Student: The target is an ArsR family transcriptional regulator from Brachybacterium phenoliresistens: MVAGGRRMSDIAAARALLEELPDAESLAARLSILSDPRRLRILFCIDAHPGIRSTDIAAAIRANGSTTSHALAVLRESGWVRAERRGREVRYHLQDPLAHEILHRVGARSDRSAASRDTAP

The starting nanobody, numbered sequentially, is: QVQLQESGGGLVQSGGSLRLSCAASRNISRLLSVGWYRQAPGNQRELVASIFSFGGTSYVDSVKGRFTISRDIAENTVYLQMNSLNPEDTAVYYCKGFEKVGGGYVDYWGKGTQVTVSS

This is the structural model for those sequences.
């Protein structure tokens, strides 16, 4: 079992690191909410236009109201967005600050010679 | 599978307080959220408050400042502290867990606990 002291010490150090990190299953479940194209498009809309109405989100992503409402419900119930009611309207904001950070990093393009600037959120 | 059990309901006078508990059968930190819903007779079930896996919370406007949702991860329990109760808060209160399972989502519902606020 003592096949190299460095290998055993690396294992112990890695385990200690894992003990300090968030539960991987919980983190994976939370992040998996972002792995859907429709939900991503919705999130980019909300990030770019905080307080955007749910009806305008539906129009922007070219989806019917029911499909949009279901996707927004998943995002809301998982804590990625929050709903704000203003009379008969429902408006949406990002809730978790991590959402903006992720969307910025994955939506940003360093190459500006292509159409990335024209389609970037 | 997660089983949820509510407790702490009862009869209280207007202006009073109650604390509801939702005990989960397994680690609540793996649920994407736990929420409290309520249903008054003749009405649809409505969201009251949510607590998310990252610790954030959300409330409907009608309970902001009066209700506080919290959790104890070690005890696998979510709480709803309800202060300044009024008769319009009378309802059956349900605990709901939201989980991603495989490629889909699952809602877990408790059986509910009655809250009655008298004038």
């Amino acid at each position: 079992m003592v096949a190299g002291g460095r290998r055993m010490s690396d294992i112990a150090a890695a385990r200690a690191l894992l003990e300090e990190l968030p539960d991987a299953e919980s983190l994976a479940a939370r992040l998996s909410i972002l792995s859907d194209p429709r939900r991503l498009r919705i999130l980019f809309c909300i990030d770019a236009h905080p307080g955007i109405r749910s009806t305008d989100i539906a129009a922007a992503i070219r989806a019917n109201g029911s499909t949009t409402s279901h996707a927004l419900a998943v995002l809301r119930e998982s804590g990625w967005v929050r709903a704000e009611r203003r009379g008969r309207e429902v408006r949406y904001h990002l809730q978790d600050p991590l959402a903006h950070e992720i969307l910025h990093r994955v939506g940003a393009r360093s190459d500006r010679s292509a159409a990335s600037r024209d389609t970037a959120p | 599978q997660v089983q949820l059990q509510e407790s702490g309901g009862g009869l209280v006078q207007s202006g009073g307080s109650l604390r509801l508990s939702c005990a989960a059968s397994r680690n609540i930190s793996r649920l994407l959220s736990v929420g409290w819903y309520r249903q008054a007779p003749g009405n649809q079930r409505e969201l009251v408050a949510s607590i998310f896996s990252f610790g954030g919370t959300s409330y409907v406007d009608s309970v902001k400042g009066r209700f506080t949702i919290s959790r104890d991860i070690a005890e696998n329990t979510v709480y709803l502290q309800m202060n300044s109760l009024n008769p319009e808060d009378t309802a059956v209160y349900y605990c709901k867990g939201f989980e991603k399972v495989g490629g889909g989502y699952v809602d877990y519902w408790g059986k509910g606990t009655q809250v009655t606020v008298s004038s």

Tutor: All structures and outcomes here are computed predictions, and none is confirmed by experiment.

Student: The first candidate is Arg30→Gly + Lys96→Arg. The binder's Arg30, in CDR1, forms salt bridges with target Asp23 and Glu25, and its Lys96, in CDR3, with Glu77. What happens?

Tutor: Predicted binding is greatly reduced, with no reliable pose. Glycine may loosen the loop, or arginine may fit poorly beside Glu77 despite keeping the charge. The starting design remains the reference.

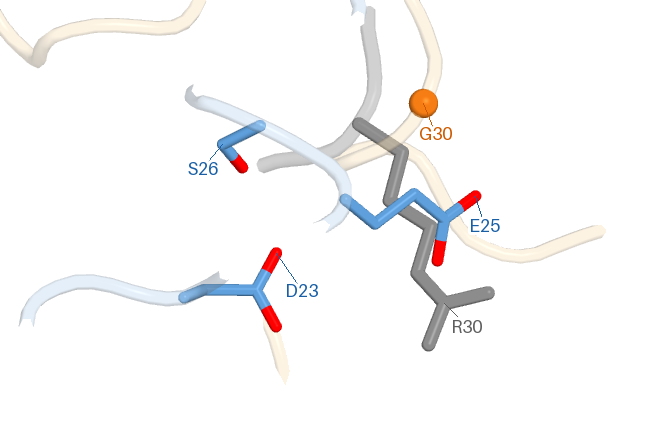
Arg30→Gly near target Asp23 and Glu25, with the old side chain gray, the new orange and the target blue. Throughout, dashed lines are the polar contacts of just the one model drawn; a bond that most other predictions lack is treated as absent in the text.

Student: What about Arg30→Ser + Phe98→Arg? Phe98, in CDR3, rests against target Glu77.

Tutor: The calculation strongly disfavors it and cannot place the binder confidently. Arginine could pair with glutamate, but this spot may need a nonpolar ring instead.

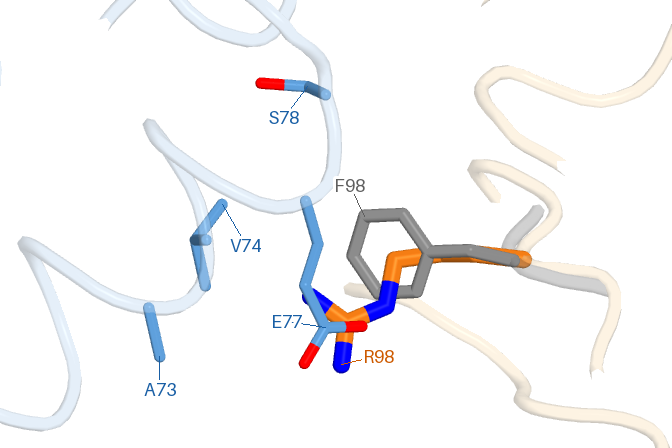
Phe98→Arg, overlaid near target Val74, Glu77 and Ser78.

Student: And Ser53→Tyr + Thr57→Leu, in CDR2? Ser53 grazes the target's Arg30, and Thr57's backbone hydrogen-bonds to target Gln95.

Tutor: Predicted affinity decreases sharply, and the pose is uncertain. Tyrosine may be too bulky for the space serine occupies.

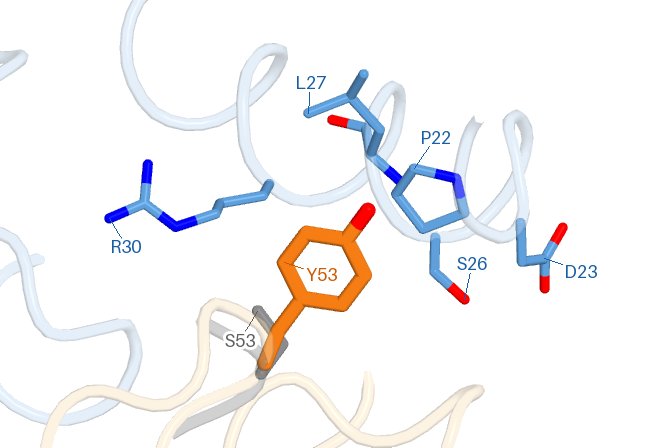
Ser53→Tyr near target Ser26, Leu27 and Arg30.

Student: Next is Ser29→Tyr + Lys96→Tyr. Ser29, in CDR1, hydrogen-bonds through its backbone to target Ser26, while Lys96 pairs with Glu77.

Tutor: Predicted binding is much reduced, without a dependable pose. Tyrosine cannot supply Lys96's salt bridge, though crowding at 29 could also contribute.

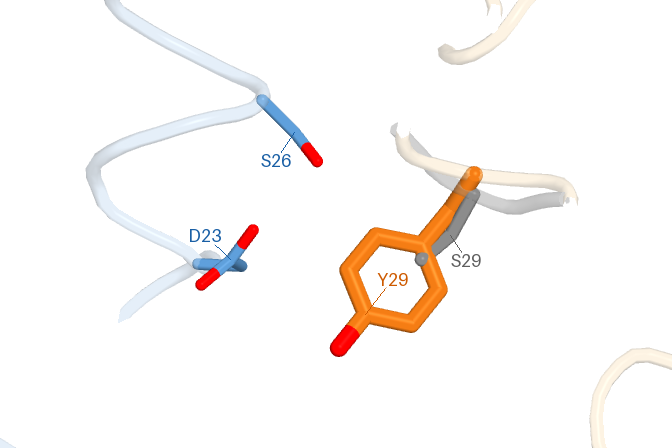
Ser29→Tyr, overlaid near target Asp23 and Ser26.

Student: How does Ser53→Pro + Phe54→Ile fare? Beside Ser53, Phe54 lies against target Arg30, Gly79 and Asp96.

Tutor: It is heavily disfavored by the calculation, and no clear pose emerges. Proline may distort CDR2, and isoleucine lacks the ring's broad, flat face.

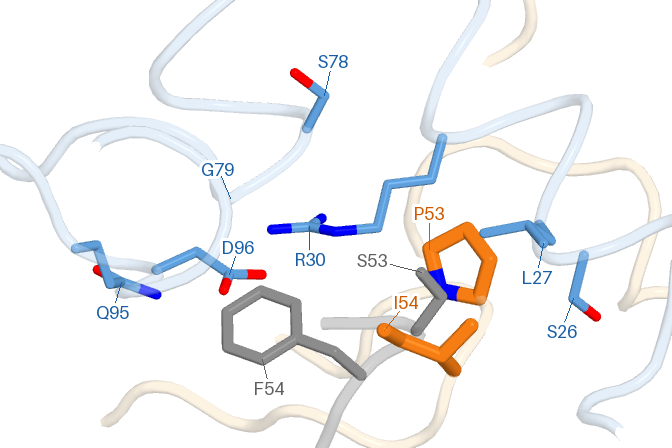
Ser53→Pro + Phe54→Ile near target Arg30, Gly79 and Asp96.

Student: What of Phe52→Tyr + Ser58→Asp, also in CDR2? Phe52 covers target Glu77, Ser78 and Gly79, and Ser58 brushes Gln95.

Tutor: Predicted binding is improved, so this becomes the reference. Tyr52 keeps those contacts, Asp58 just reaches target Arg82 and Gln95, and Phe54 now also meets Pro97. Aspartate may suit the nearby positive charge, but neither mutation is isolated.

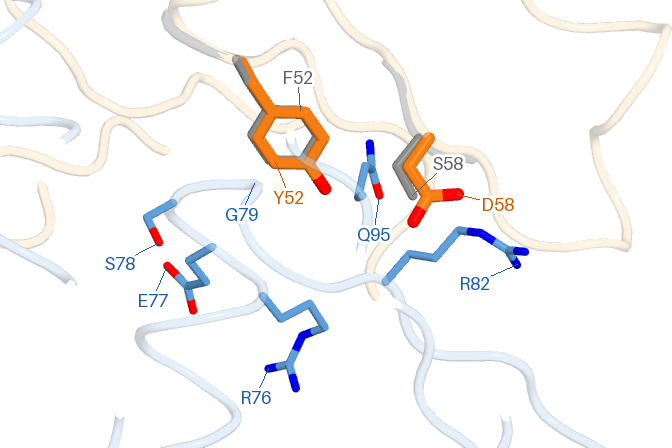
Phe52→Tyr + Ser58→Asp near target Glu77, Ser78, Arg82 and Gln95.

Student: Then comes Ser33→Thr + Tyr52→Leu. Ser33, in CDR1, hydrogen-bonds to the backbone of target Glu77, which Tyr52 also touches.

Tutor: Predicted affinity decreases steeply, leaving no trustworthy pose. Threonine keeps a hydroxyl, but its methyl may crowd the site, and leucine may cover less than a ring.

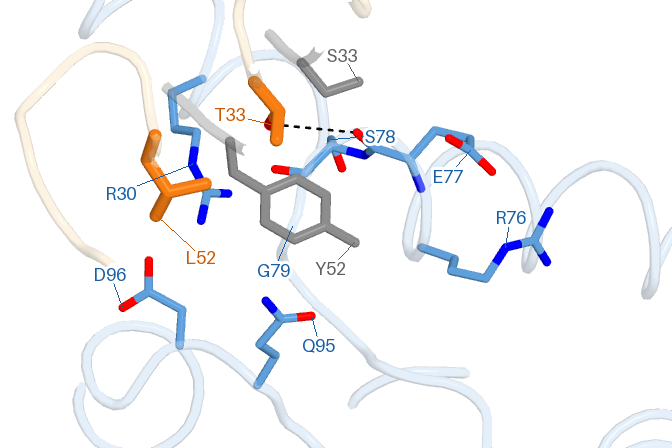
Ser33→Thr + Tyr52→Leu near target Glu77, Ser78 and Gly79.

Student: And Thr57→Leu + Asp58→His? Both now touch target Gln95 only lightly, and Asp58 also skims Arg82.

Tutor: The calculation disfavors this pair. Leu57 still grazes Gln95, His58 makes no lasting contact, and Phe54 loses target Pro97. Removing the negative charge near Arg82 may be the cost.

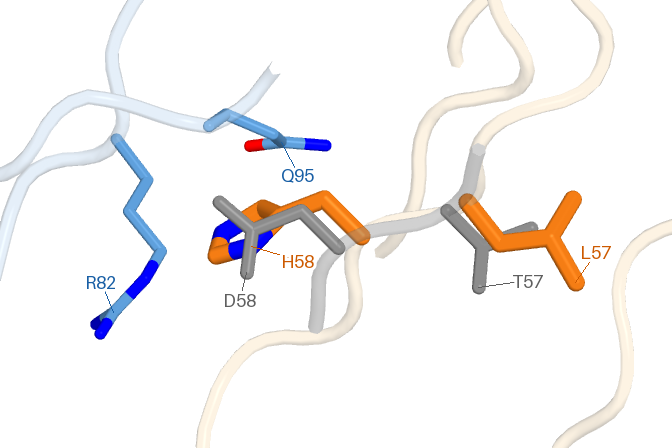
Thr57→Leu + Asp58→His near target Arg82 and Gln95.

Student: What about Tyr52→Trp + Asp107→Val? Tyr52 spans target Glu77 to Gly79, and Asp107, in CDR3, sits near the like-charged Glu77.

Tutor: Predicted binding is greatly reduced, and the pose is unreliable. Any relief from repulsion seems outweighed: tryptophan may be too large, or Asp107 may support its own loop.

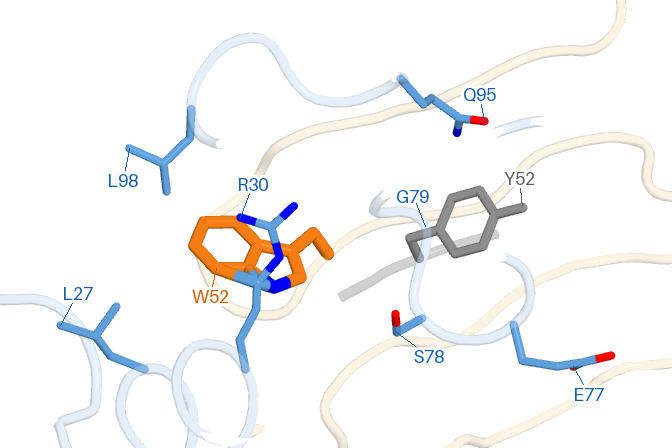
Tyr52→Trp near target Glu77, Ser78 and Gly79.

Student: How about Arg30→Ser + Tyr52→Phe? The binder's Arg30 now has its salt bridge with target Glu25, and Tyr52 sits as before.

Tutor: Predicted binding is essentially unchanged, and the reference stays. Ser30 has no stable contact, while Phe52 keeps the ring's contacts. Thr57 regains its bond to Gln95, and Phe54 loses target Asp96 and Pro97. The salt bridge looks dispensable, which casts suspicion on the mutations at 96 and 98 that accompanied its earlier removal.

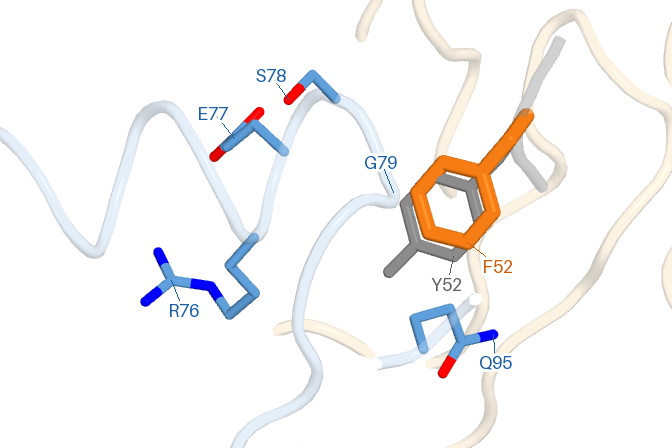
Tyr52→Phe near target Glu77, Ser78 and Gly79.

Student: Next is Phe54→Thr + Phe98→Lys. Phe54 contacts target Arg30, Gly79, Asp96 and Pro97, and Phe98 contacts Glu77 and Ser78.

Tutor: Predicted affinity decreases greatly, with no convincing pose. Both rings give way to polar side chains, probably sacrificing much buried surface.

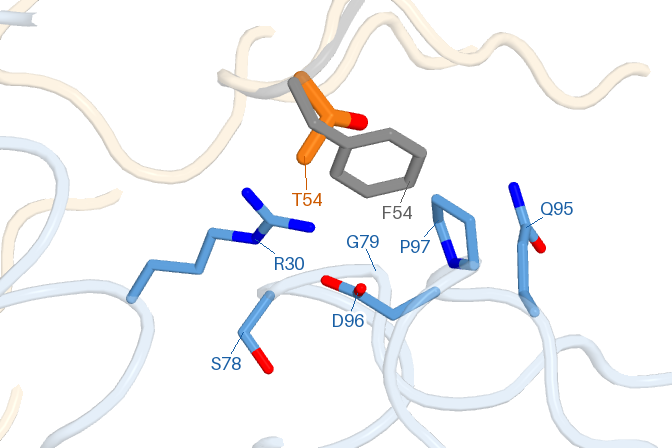
Phe54→Thr, overlaid near target Arg30, Gly79, Asp96 and Pro97.

Student: And Asp58→Ile + Tyr105→Asn? Asp58 borders target Arg82 and Gln95. Tyr105, in CDR3, leans on Ile33 and Val74 and hydrogen-bonds to Arg39.

Tutor: Predicted binding is reduced, and the binder docks differently. Ile58 lies against target His49, Ile52, Asp56 and Ala60, while Asn105 grazes Asp47. Weakened contacts at the original site may let a different nonpolar patch compete.

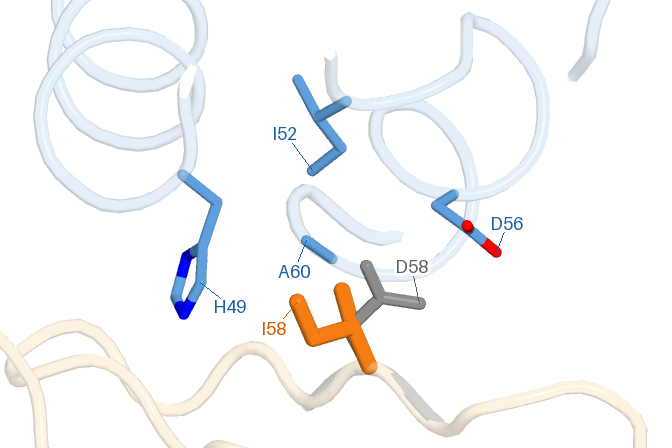
Asp58→Ile, with the binders superimposed, near target His49, Ile52, Asp56 and Ala60.

Student: What does Ser33→Ile + Tyr52→Lys do? Those are again the binder's hydrogen bond to Glu77's backbone and the ring beside it.

Tutor: The calculation strongly disfavors it and settles on no pose. Isoleucine has no hydroxyl for that bond, and flexible lysine is probably a poor substitute for a ring.

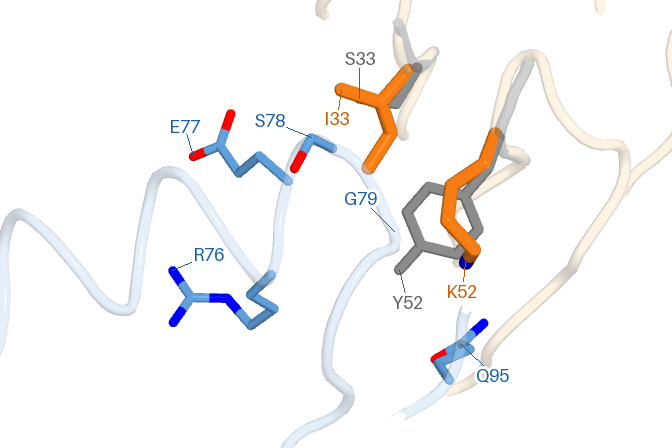
Ser33→Ile + Tyr52→Lys, overlaid near target Glu77, Ser78 and Gly79.

Student: What about Lys100→Gln + Tyr105→Thr, in CDR3? Lys100 rests on target Ser32, and Tyr105 meets Ile33, Val74 and Arg39.

Tutor: Predicted affinity increases, making this the reference. Gln100 hydrogen-bonds to target Arg39 and Ser32's backbone and touches Ile33, while Thr105 keeps Val74. A neutral amide plausibly suits Arg39 better than lysine does, and it takes over contacts the tyrosine made. Elsewhere, Ser53 settles against target Arg30 and Asp58 hydrogen-bonds to Gln95, though Ser29 loses its bond to Ser26.

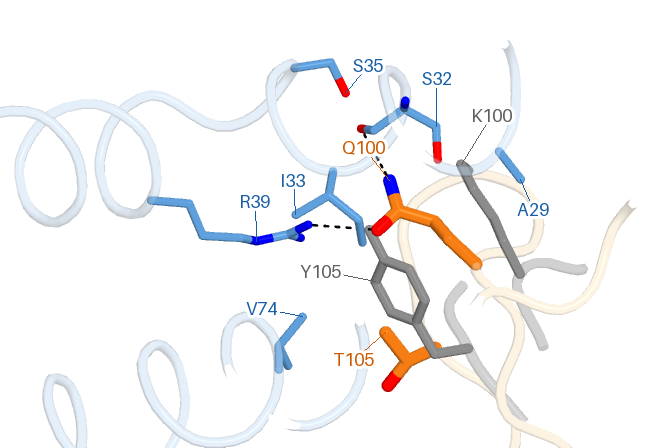
Lys100→Gln + Tyr105→Thr near target Ser32, Ile33, Arg39 and Val74.

Student: Then there is Arg30→Ser + Gly104→Ser. The binder's Arg30 now simply rests against target Glu25, and Gly104, in CDR3, has no regular target contact.

Tutor: The calculation favors it, and it becomes the reference. Ser30 only brushes target Glu25 and Ala29, Ser104 stays clear of the target, and Ser53 gains contact with Ser26. These contacts do little to explain the gain.

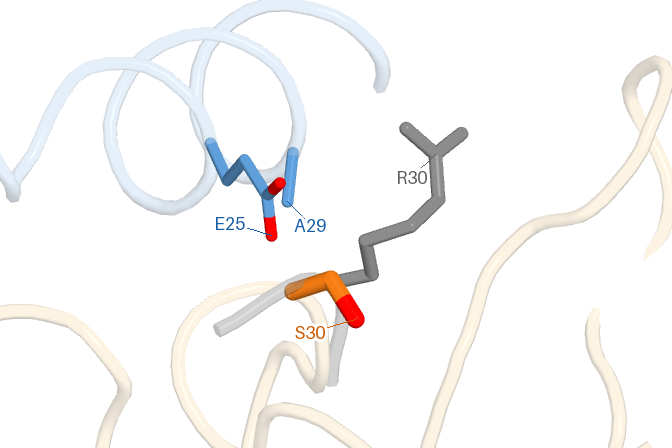
Arg30→Ser near target Glu25 and Ala29.

Student: How does Phe98→Arg + Thr105→Tyr fare? Phe98 now covers target Val74, Glu77 and Ser78, and Thr105 touches Val74.

Tutor: Predicted binding is sharply reduced, with no credible pose. Tyr105 was accommodated earlier, albeit without Gln100, so losing Phe98 seems the likelier cause. Every candidate with a positive charge at 98 fares similarly.

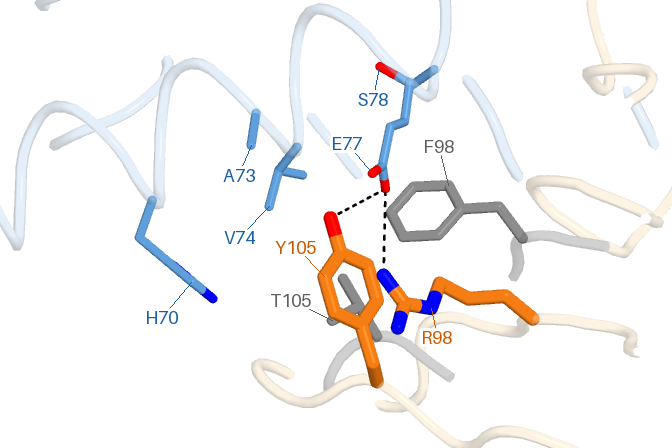
Phe98→Arg + Thr105→Tyr near target Val74, Glu77 and Ser78.

Student: And Tyr52→Phe + Ser53→Ala? Tyr52 contacts target Ser78, Gly79 and Gln95. Ser53 lies against target Ser26 and Arg30, hydrogen-bonding to Ser26 through both side chain and backbone.

Tutor: Predicted affinity is about the same, so the reference stays. Phe52 keeps those contacts and adds Glu77, while Ala53 keeps the backbone bond and touches Arg30. Shape seems to matter more than either hydroxyl.

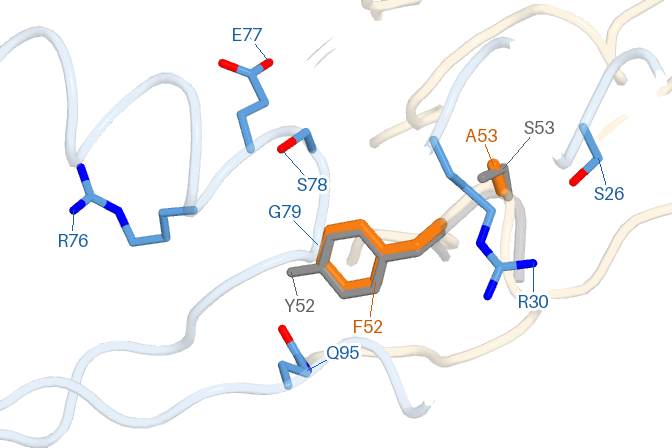
Tyr52→Phe + Ser53→Ala near target Ser26, Arg30, Ser78 and Gln95.

Student: Which design is best overall?

Tutor: The current reference, carrying Arg30→Ser + Phe52→Tyr + Ser58→Asp + Lys100→Gln + Gly104→Ser + Tyr105→Thr. Its predicted binding is greatly improved over the start, and the modelled interface is moderately confident.

Its sequence is: QVQLQESGGGLVQSGGSLRLSCAASRNISSLLSVGWYRQAPGNQRELVASIYSFGGTDYVDSVKGRFTISRDIAENTVYLQMNSLNPEDTAVYYCKGFEQVGGSTVDYWGKGTQVTVSS

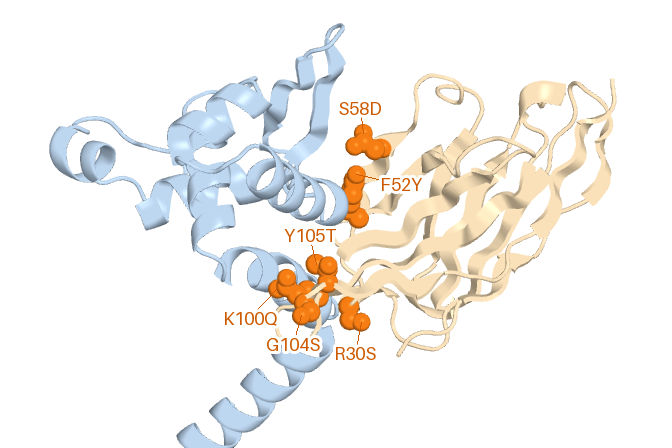
The whole final complex, with the target pale blue, the binder pale orange and side chains that differ from the start as orange spheres.

Student: What does this target want from a binder?

Tutor: The predictions favor aromatic rings around the target's Val74 to Gly79 stretch and the neighbouring Gln95 to Pro97 loop: Phe or Tyr at binder position 52, and Phe at 54 and 98. They favor keeping Ser33 and Lys96, which engage target Glu77's backbone and charge. Binder Leu32, never varied, adds nonpolar contact with target Ala29, Ile33 and Ser78.

Around that core, they favor Ser or Ala at 53 facing target Ser26, Asp58 near Gln95, and Gln100 reaching Ser32 and Arg39, together with Thr105 against Val74. The binder needs no arginine at 30.

They disfavor replacing the rings with charged or smaller side chains, tryptophan at 52, tyrosine or proline at 53, and giving up Asp58. Because mutations always come in pairs, each individual preference remains an inference.